Scientist: The target is an endoribonuclease L-PSP family protein from Dikarya.

Target sequence: MSHLQYFNYKGFGEHQRDNYWYSQAVRVGDRIECAGQGGWDPSNGKIPADLTEEIDQAFANVELALKTAGGKGWSQVFRNTIYLVDINEEAMQAIVRNFKKWLPDHQPINTLLGVKQLGLPGMRVEIEVVAHVPESA

Starting minibinder: VTKLEGLDDEDRRTHAAVALAMFLQMNGHGDIPDADFDRLLDKLVAFVKARGMKSISEADVAAFFASQ

This is the structural model for those sequences.
Amino acid sequence: MSHLQYFNYKGFGEHQRDNYWYSQAVRVGDRIECAGQGGWDPSNGKIPADLTEEIDQAFANVELALKTAGGKGWSQVFRNTIYLVDINEEAMQAIVRNFKKWLPDHQPINTLLGVKQLGLPGMRVEIEVVAHVPESA
Amino acid sequence: VTKLEGLDDEDRRTHAAVALAMFLQMNGHGDIPDADFDRLLDKLVAFVKARGMKSISEADVAAFFASQ
Repeated sequence: MSHLQYFNYKGFGEHQRDNYWYSQAVRVGDRIECAGQGGWDPSNGKIPADLTEEIDQAFANVELALKTAGGKGWSQVFRNTIYLVDINEEAMQAIVRNFKKWLPDHQPINTLLGVKQLGLPGMRVEIEVVAHVPESA
Repeated sequence: VTKLEGLDDEDRRTHAAVALAMFLQMNGHGDIPDADFDRLLDKLVAFVKARGMKSISEADVAAFFASQ
């Protein structure tokens, strides 16, 4: 039995827990760490055909994973890592727009990598984050 | 393979939806409109229920499509 709490949002999250044996987030002391979030619809796993919509959804899924774990969302993120199947201007513009939208009050550290392929069919973006959740959060 | 056993109707539908989405994306149909996806999902859920299926494999989704 693990001493850590693991969290899974309904829909895609619970599907992955039951069938791929992993969780969407874990609470470790004053931190929440999230599994990489792609641009799937959290209720059914469908990935948008439009790249910008997929990126928007991936950012929203990070928010969902953090809130499912008891955090306040992106406002508590201090580190993010972004994986792109193709680093291009459209993707970078969508990412920066989302950074400004979700992070109006701080600018977390970032690593961005190009990769050949991601874990699920059709994925073009994946975002993993670490958040700090103080005791009063 | 997507497990269905032990799930209530809502969770069974959700798991079927993820299985359907993965199959469509794997086979080049990831851009299907939402209305068409929902229609296929309704049929897949009925297909699964009629057969008392405890799980959905990739082959099962393929068989569903062959039966349409």

All structures and changes in binding here are computed predictions, with no measurement to confirm them.

What does H15F do to the binder?

Colleague: It lowers predicted affinity. Binder H15, in the first helix, rests against the target's own H15 and hydrogen-bonds to target D18. Phenylalanine cannot make that bond, which may be the cost here, but the mutant has no reliable pose to check.

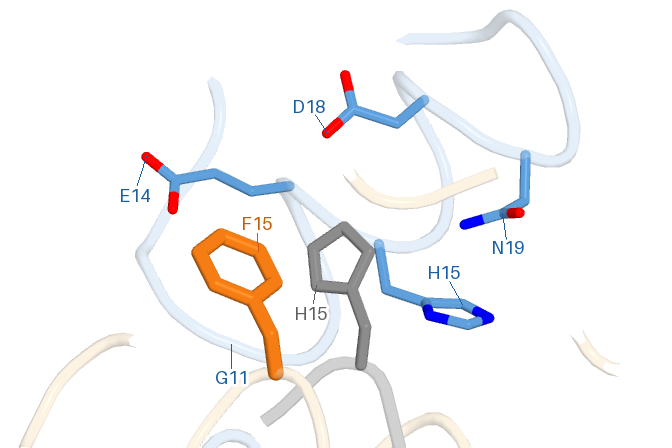
Binder H15F near target E14, H15 and D18, with the old side chain gray, the new one orange and target residues blue. Each close-up shows one of several predicted models, with close polar atoms joined by dashes; the text follows the consensus of the predictions, so the two can differ.

Scientist: What about T14F, next door?

Colleague: That mutant is a poorer predicted binder. Binder T14 lies against target G11. Glycine lets a neighbor approach the backbone closely, so a ring might lack room, though its placement is uncertain.

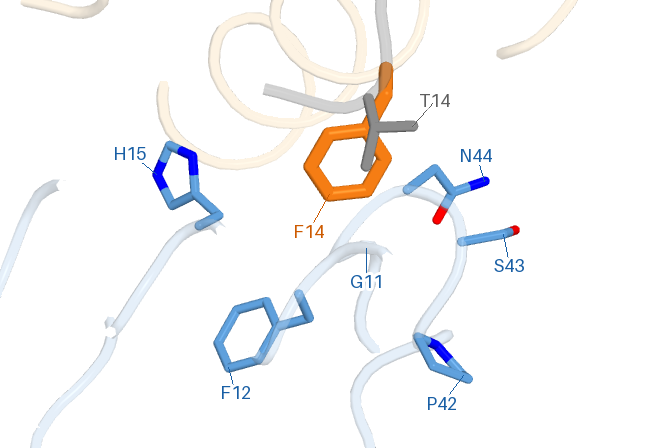
Binder T14F with target G11, F12, S43 and N44.

Scientist: How does M22F+F37W fare?

Colleague: It comes out behind in the prediction. Binder M22 touches target Y20 and L120, while F37, in the binder's second helix, meets target N44 and K46. Both substitutions add bulk at existing contacts, but without a trustworthy pose or separate mutants I can't blame either one.

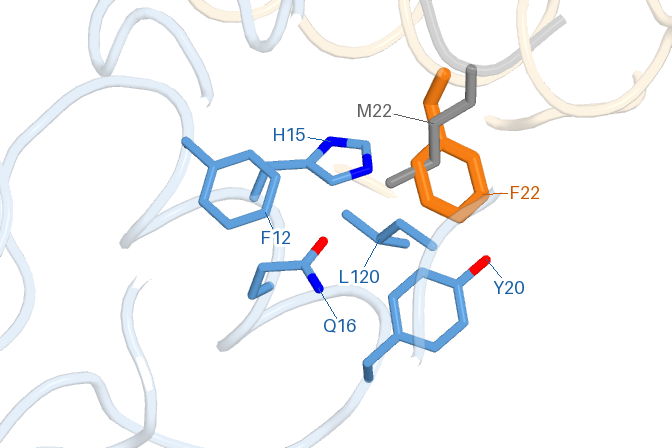
Binder M22F with target F12, Y20 and L120.

Scientist: And T14Y+V18I?

Colleague: Predicted affinity is lower. Binder V18 nestles among target F12, H15 and N44, and its backbone hydrogen-bonds to that of N44. The new contacts are unresolved. Tyrosine may crowd target G11, as suspected for T14F, but the pair doesn't separate the two effects.

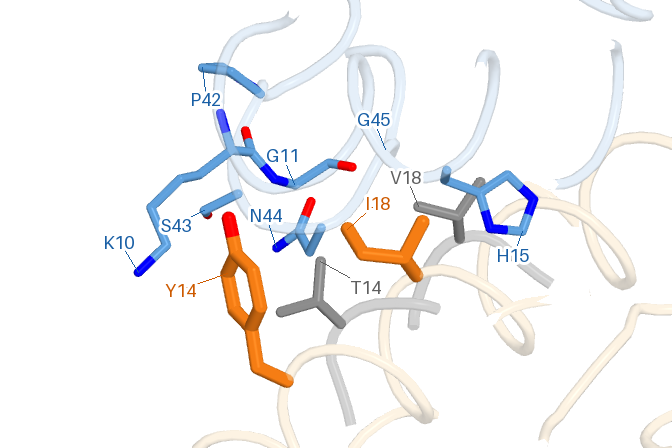
Binder T14Y+V18I with target G11, H15 and N44.

Scientist: Suppose the pair is T14Y+V18T.

Colleague: It also falls behind in the prediction. Threonine keeps roughly valine's shape but brings a hydroxyl to the contact with target F12. That polarity, the tyrosine or both could be responsible, and no dependable structure settles it.

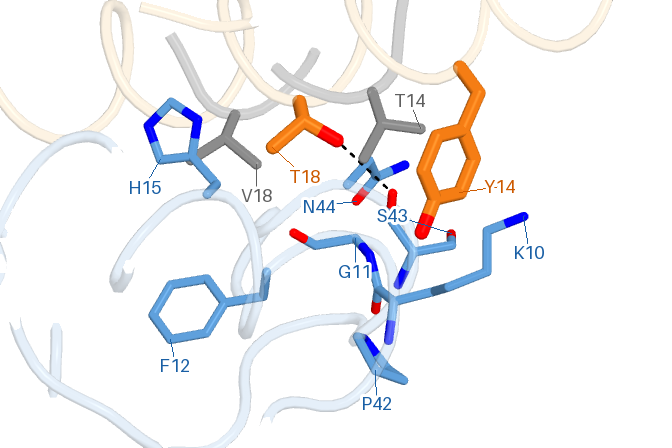
Binder T14Y+V18T with target G11, F12 and N44.

Scientist: What happens with H15Y+A17L?

Colleague: The result is a poorer predicted binder. Tyrosine replaces the histidine that bonds to target D18, and leucine enlarges a small side chain lying against target N44. Either could disturb the fit, but how the mutant sits is unclear.

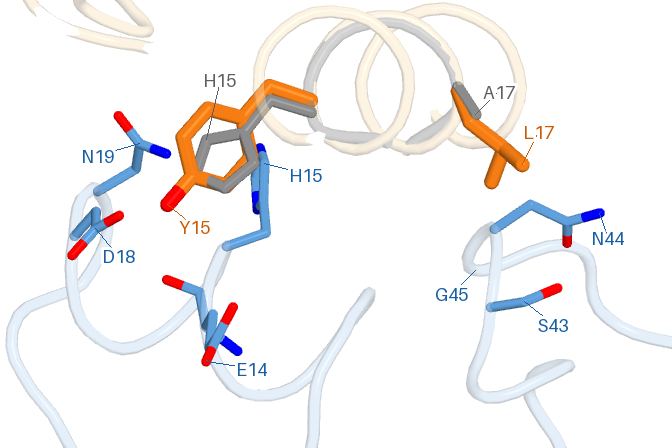
Binder H15Y+A17L laid onto the earlier design's pose, with target H15, D18 and N44.

Scientist: How about H15R+P33V?

Colleague: Predicted affinity is about the same. Binder position 15 trades its contacts with target H15 and D18 for a salt bridge to target E14, though it also nears the positive target R17. Binder loop position 33, previously without a steady contact, now grazes target K46.

Elsewhere, binder T2 loses its hydrogen bond to target H15, and binder V1 and T2 replace K3 in bonding to target N19. The gains and losses may cancel. The starting design remains the parent sequence, the one on which new mutants are built.

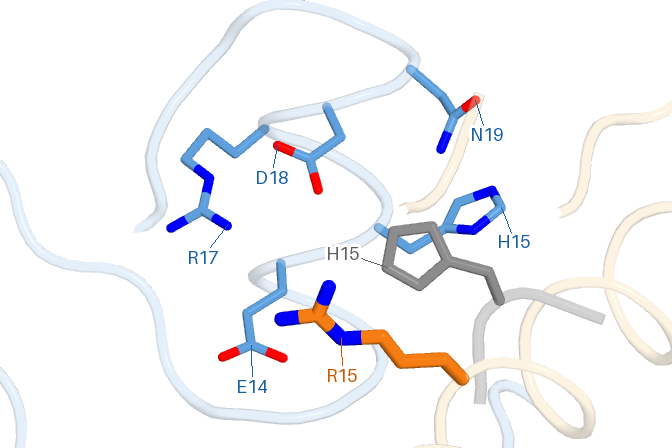
Binder H15R with target E14, R17 and D18.

Scientist: What does D11K+V18T give?

Colleague: Lower predicted affinity. Binder D11 forms a salt bridge with target K10 while sitting near the negative target E14. Lysine could turn the attraction into repulsion, and vice versa. With the pose uncertain and V18T also present, the cause stays open.

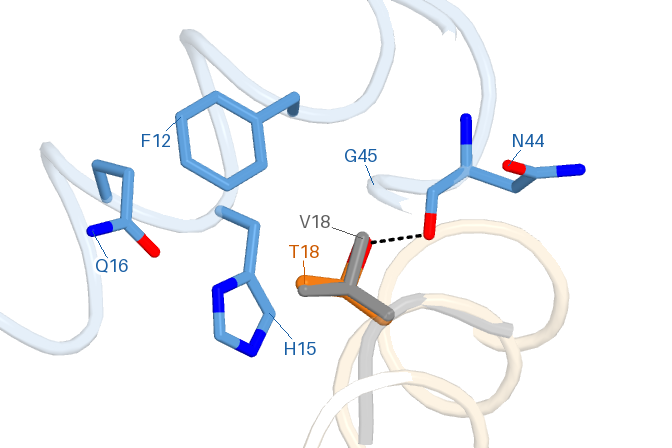
Binder V18T with target F12, H15 and N44.

Scientist: And H15W alone?

Colleague: It trails the parent sequence in the prediction, with no well-defined pose. As with phenylalanine, I suspect that it gives up this parent's hydrogen bond to target D18 without enough in return.

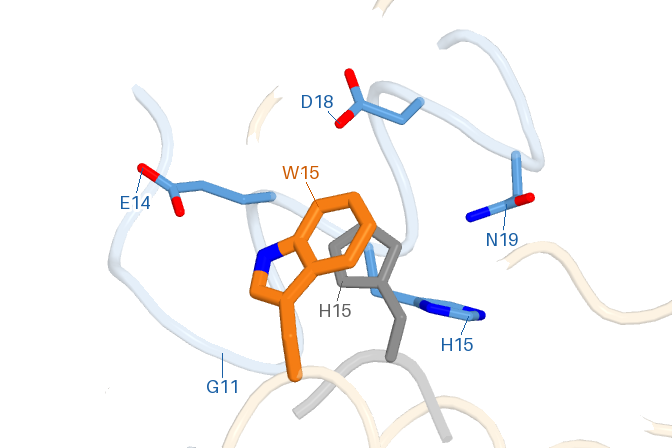
Binder H15W with target E14, H15 and D18.

Scientist: What about D34F, in the second helix?

Colleague: That is a poorer predicted binder. Binder D34 pairs with the positive charge of target K46, which phenylalanine cannot do through a salt bridge. Losing that pairing is a plausible explanation, although the ring can't be placed reliably.

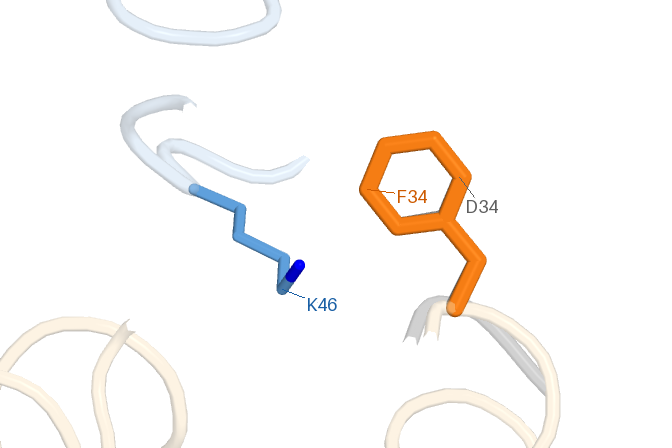
Binder D34F laid onto the parent's pose, with target K46.

Scientist: Where does V18I+F37V land?

Colleague: Behind the parent sequence in the prediction. It enlarges the side chain facing target F12 and shrinks the one covering target N44 and K46. Losing the broad aromatic surface may hurt, but the new arrangement is uncertain and neither substitution is isolated.

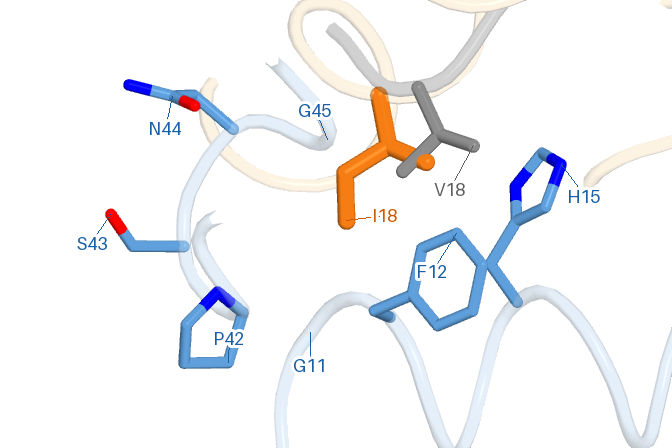
Binder V18I with target F12, H15, N44 and G45.

Scientist: And V18I+L41V?

Colleague: Predicted affinity is far higher, and this mutant becomes the parent sequence. Binder I18 touches target F12, H15 and N44, as valine did. Its backbone hydrogen bond to N44 disappears, as does the bond from binder H15 to target D18. Binder position 41, in the second helix, has no steady target contact before or after.

Isoleucine's extra carbon may fill the site better, and V41 may alter how the helices settle together. The contacts alone don't explain so large a gain. Since the other pairs containing V18I fall behind, the credit belongs to the combination.

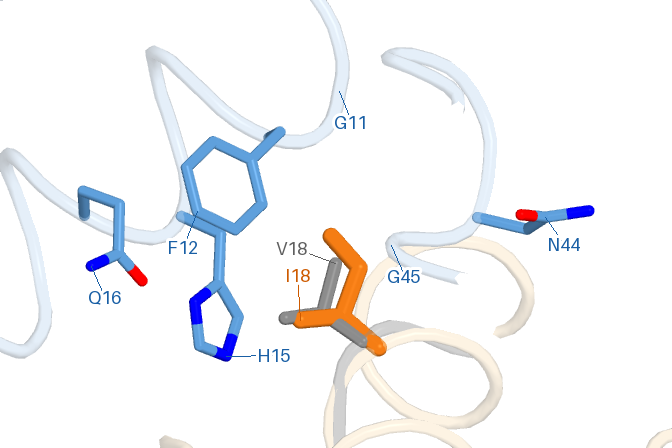
Binder V18I with target F12, H15, Q16 and N44.

Scientist: On that parent sequence, what does A21N do?

Colleague: It makes a poorer predicted binder. Binder A21, in the first helix, fits against target G45 and K46. Asparagine keeps the K46 contact and hydrogen-bonds to the G45 backbone. However, binder T2 lets go of target H15, and binder K3 loses its bond to target N19. New contacts, including binder V1 with target N19 and binder H15 with target E14, apparently don't compensate. The larger side chain may shift the whole binder.

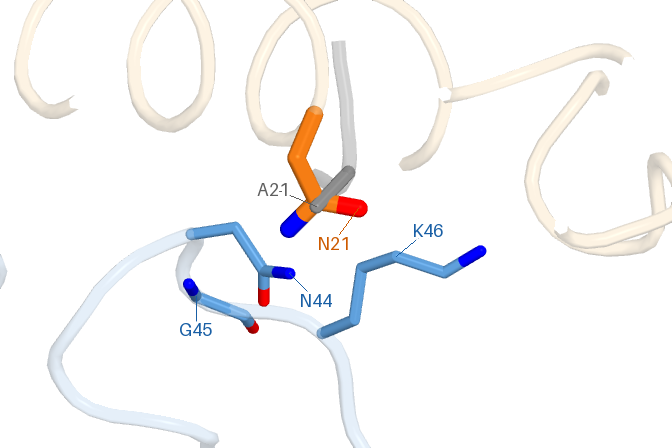
Binder A21N with target N44, G45 and K46.

Scientist: How does T2N compare?

Colleague: It comes out far behind in the prediction. T2, in the binder's opening loop, both rests on target H15 and hydrogen-bonds to it. Asparagine does neither, and its backbone bonds to target N19 while binder K3 loses that link. Binder M22 also moves from target L120 to Y20. Threonine's combination of hydroxyl and methyl may be what holds this loop against the histidine.

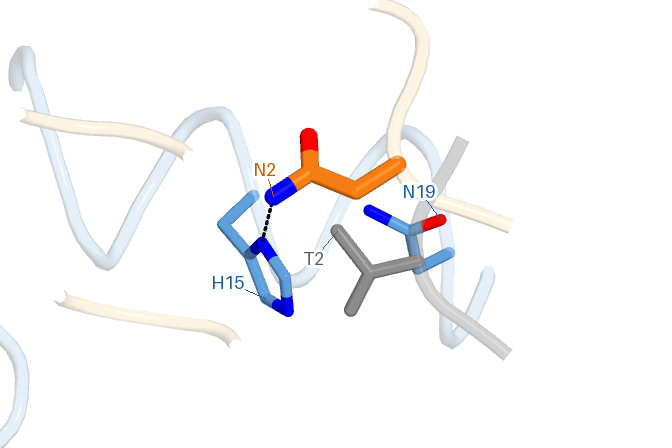
Binder T2N with target H15 and N19.

Scientist: What about H15F on the current parent sequence?

Colleague: Now it is a better predicted binder, and the substitution is carried forward. In this parent, binder H15 only leans on target H15, whereas phenylalanine lies against both target E14 and H15. The hydrogen bond to target D18 is already gone, so the ring probably adds contact without the price it pays in the starting design.

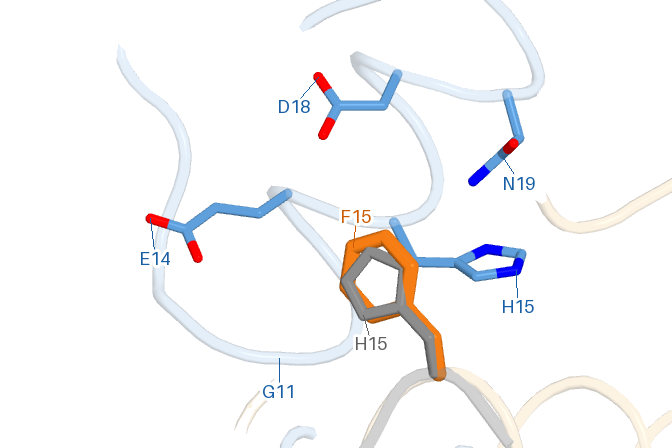
Binder H15F with target E14, H15 and D18.

Scientist: What comes of A17T+I18N?

Colleague: Predicted affinity is far lower, and no convincing pose emerges. Binder A17 and I18 offer nonpolar surfaces to target N44, with I18 also reaching target F12 and H15. Burying polar groups there without partners would be costly. That may explain the drop, though each substitution's share is unknown.

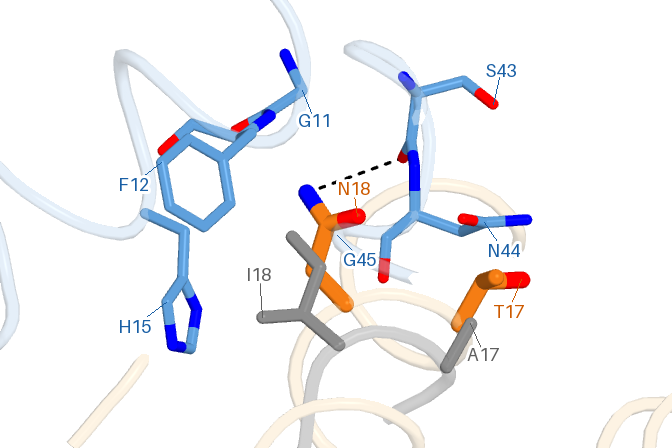
Binder A17T+I18N with target F12, H15 and N44.

Scientist: And T14G+D31E?

Colleague: It comes out behind in the prediction. Binder position 14 loses its contact with target G11 and only brushes target S43. In the binder's loop, the longer E31 settles against target A49, which D31 hardly reaches. The lost contact and glycine's tendency to loosen helices may outweigh that gain, but the effects aren't separated.

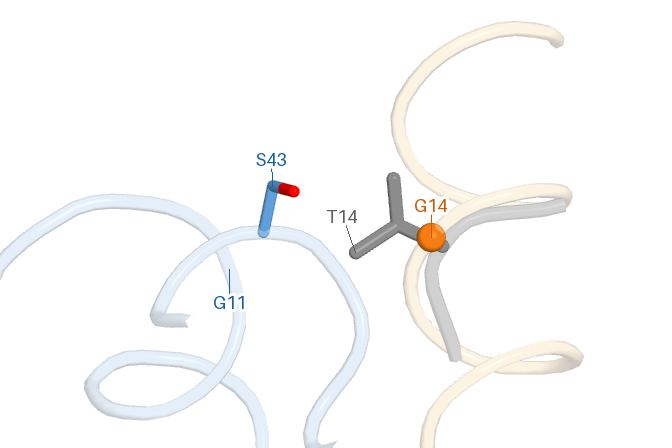
Binder T14G with target G11 and S43.

Scientist: Which design is best overall?

Colleague: The one carrying H15F+V18I+L41V. It is a far better predicted binder than the start, and its interface is modelled with confidence.

Final sequence: VTKLEGLDDEDRRTFAAIALAMFLQMNGHGDIPDADFDRLVDKLVAFVKARGMKSISEADVAAFFASQ

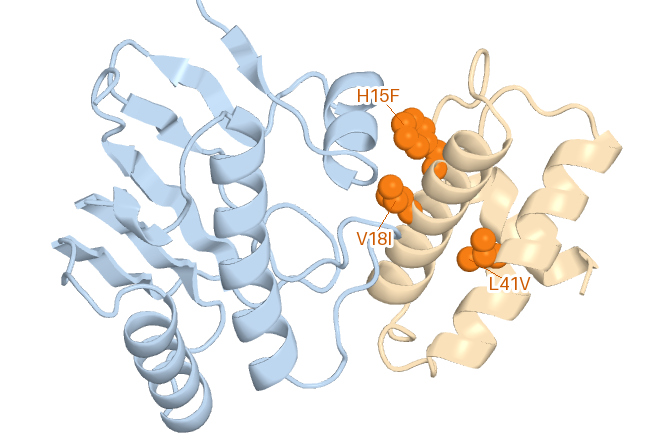
The final complex, with the target pale blue, the binder pale orange and the side chains of H15F+V18I+L41V as orange spheres.

Scientist: So what does this target want from a binder?

Colleague: The predictions favor a largely nonpolar face on the first helix. Isoleucine at binder position 18, together with valine at 41, suits the patch of target F12, H15 and N44. In that background, phenylalanine at 15 covers target E14 and H15. Small side chains surround them, with binder T14 at target G11, binder A17 at target N44 and binder A21 at target G45 and K46.

Farther along, binder M22 meets target H15 and L120. Binder Q25 and M26 touch target P121, and Q25 bonds to the backbone of target I47, though no mutant tests those two. The predictions also favor keeping binder T2 against target H15, and the acidic D34 and aromatic F37 of the binder beside target K46.

They disfavor asparagine at binder position 2 or 21, phenylalanine at 34 and a large ring at 14. Glycine at 14, polar residues at 18 and resizing 37 look unfavorable too, but only on evidence from paired substitutions. These preferences can depend on the rest of the binder, since H15F lowers predicted affinity in one parent sequence and raises it in another.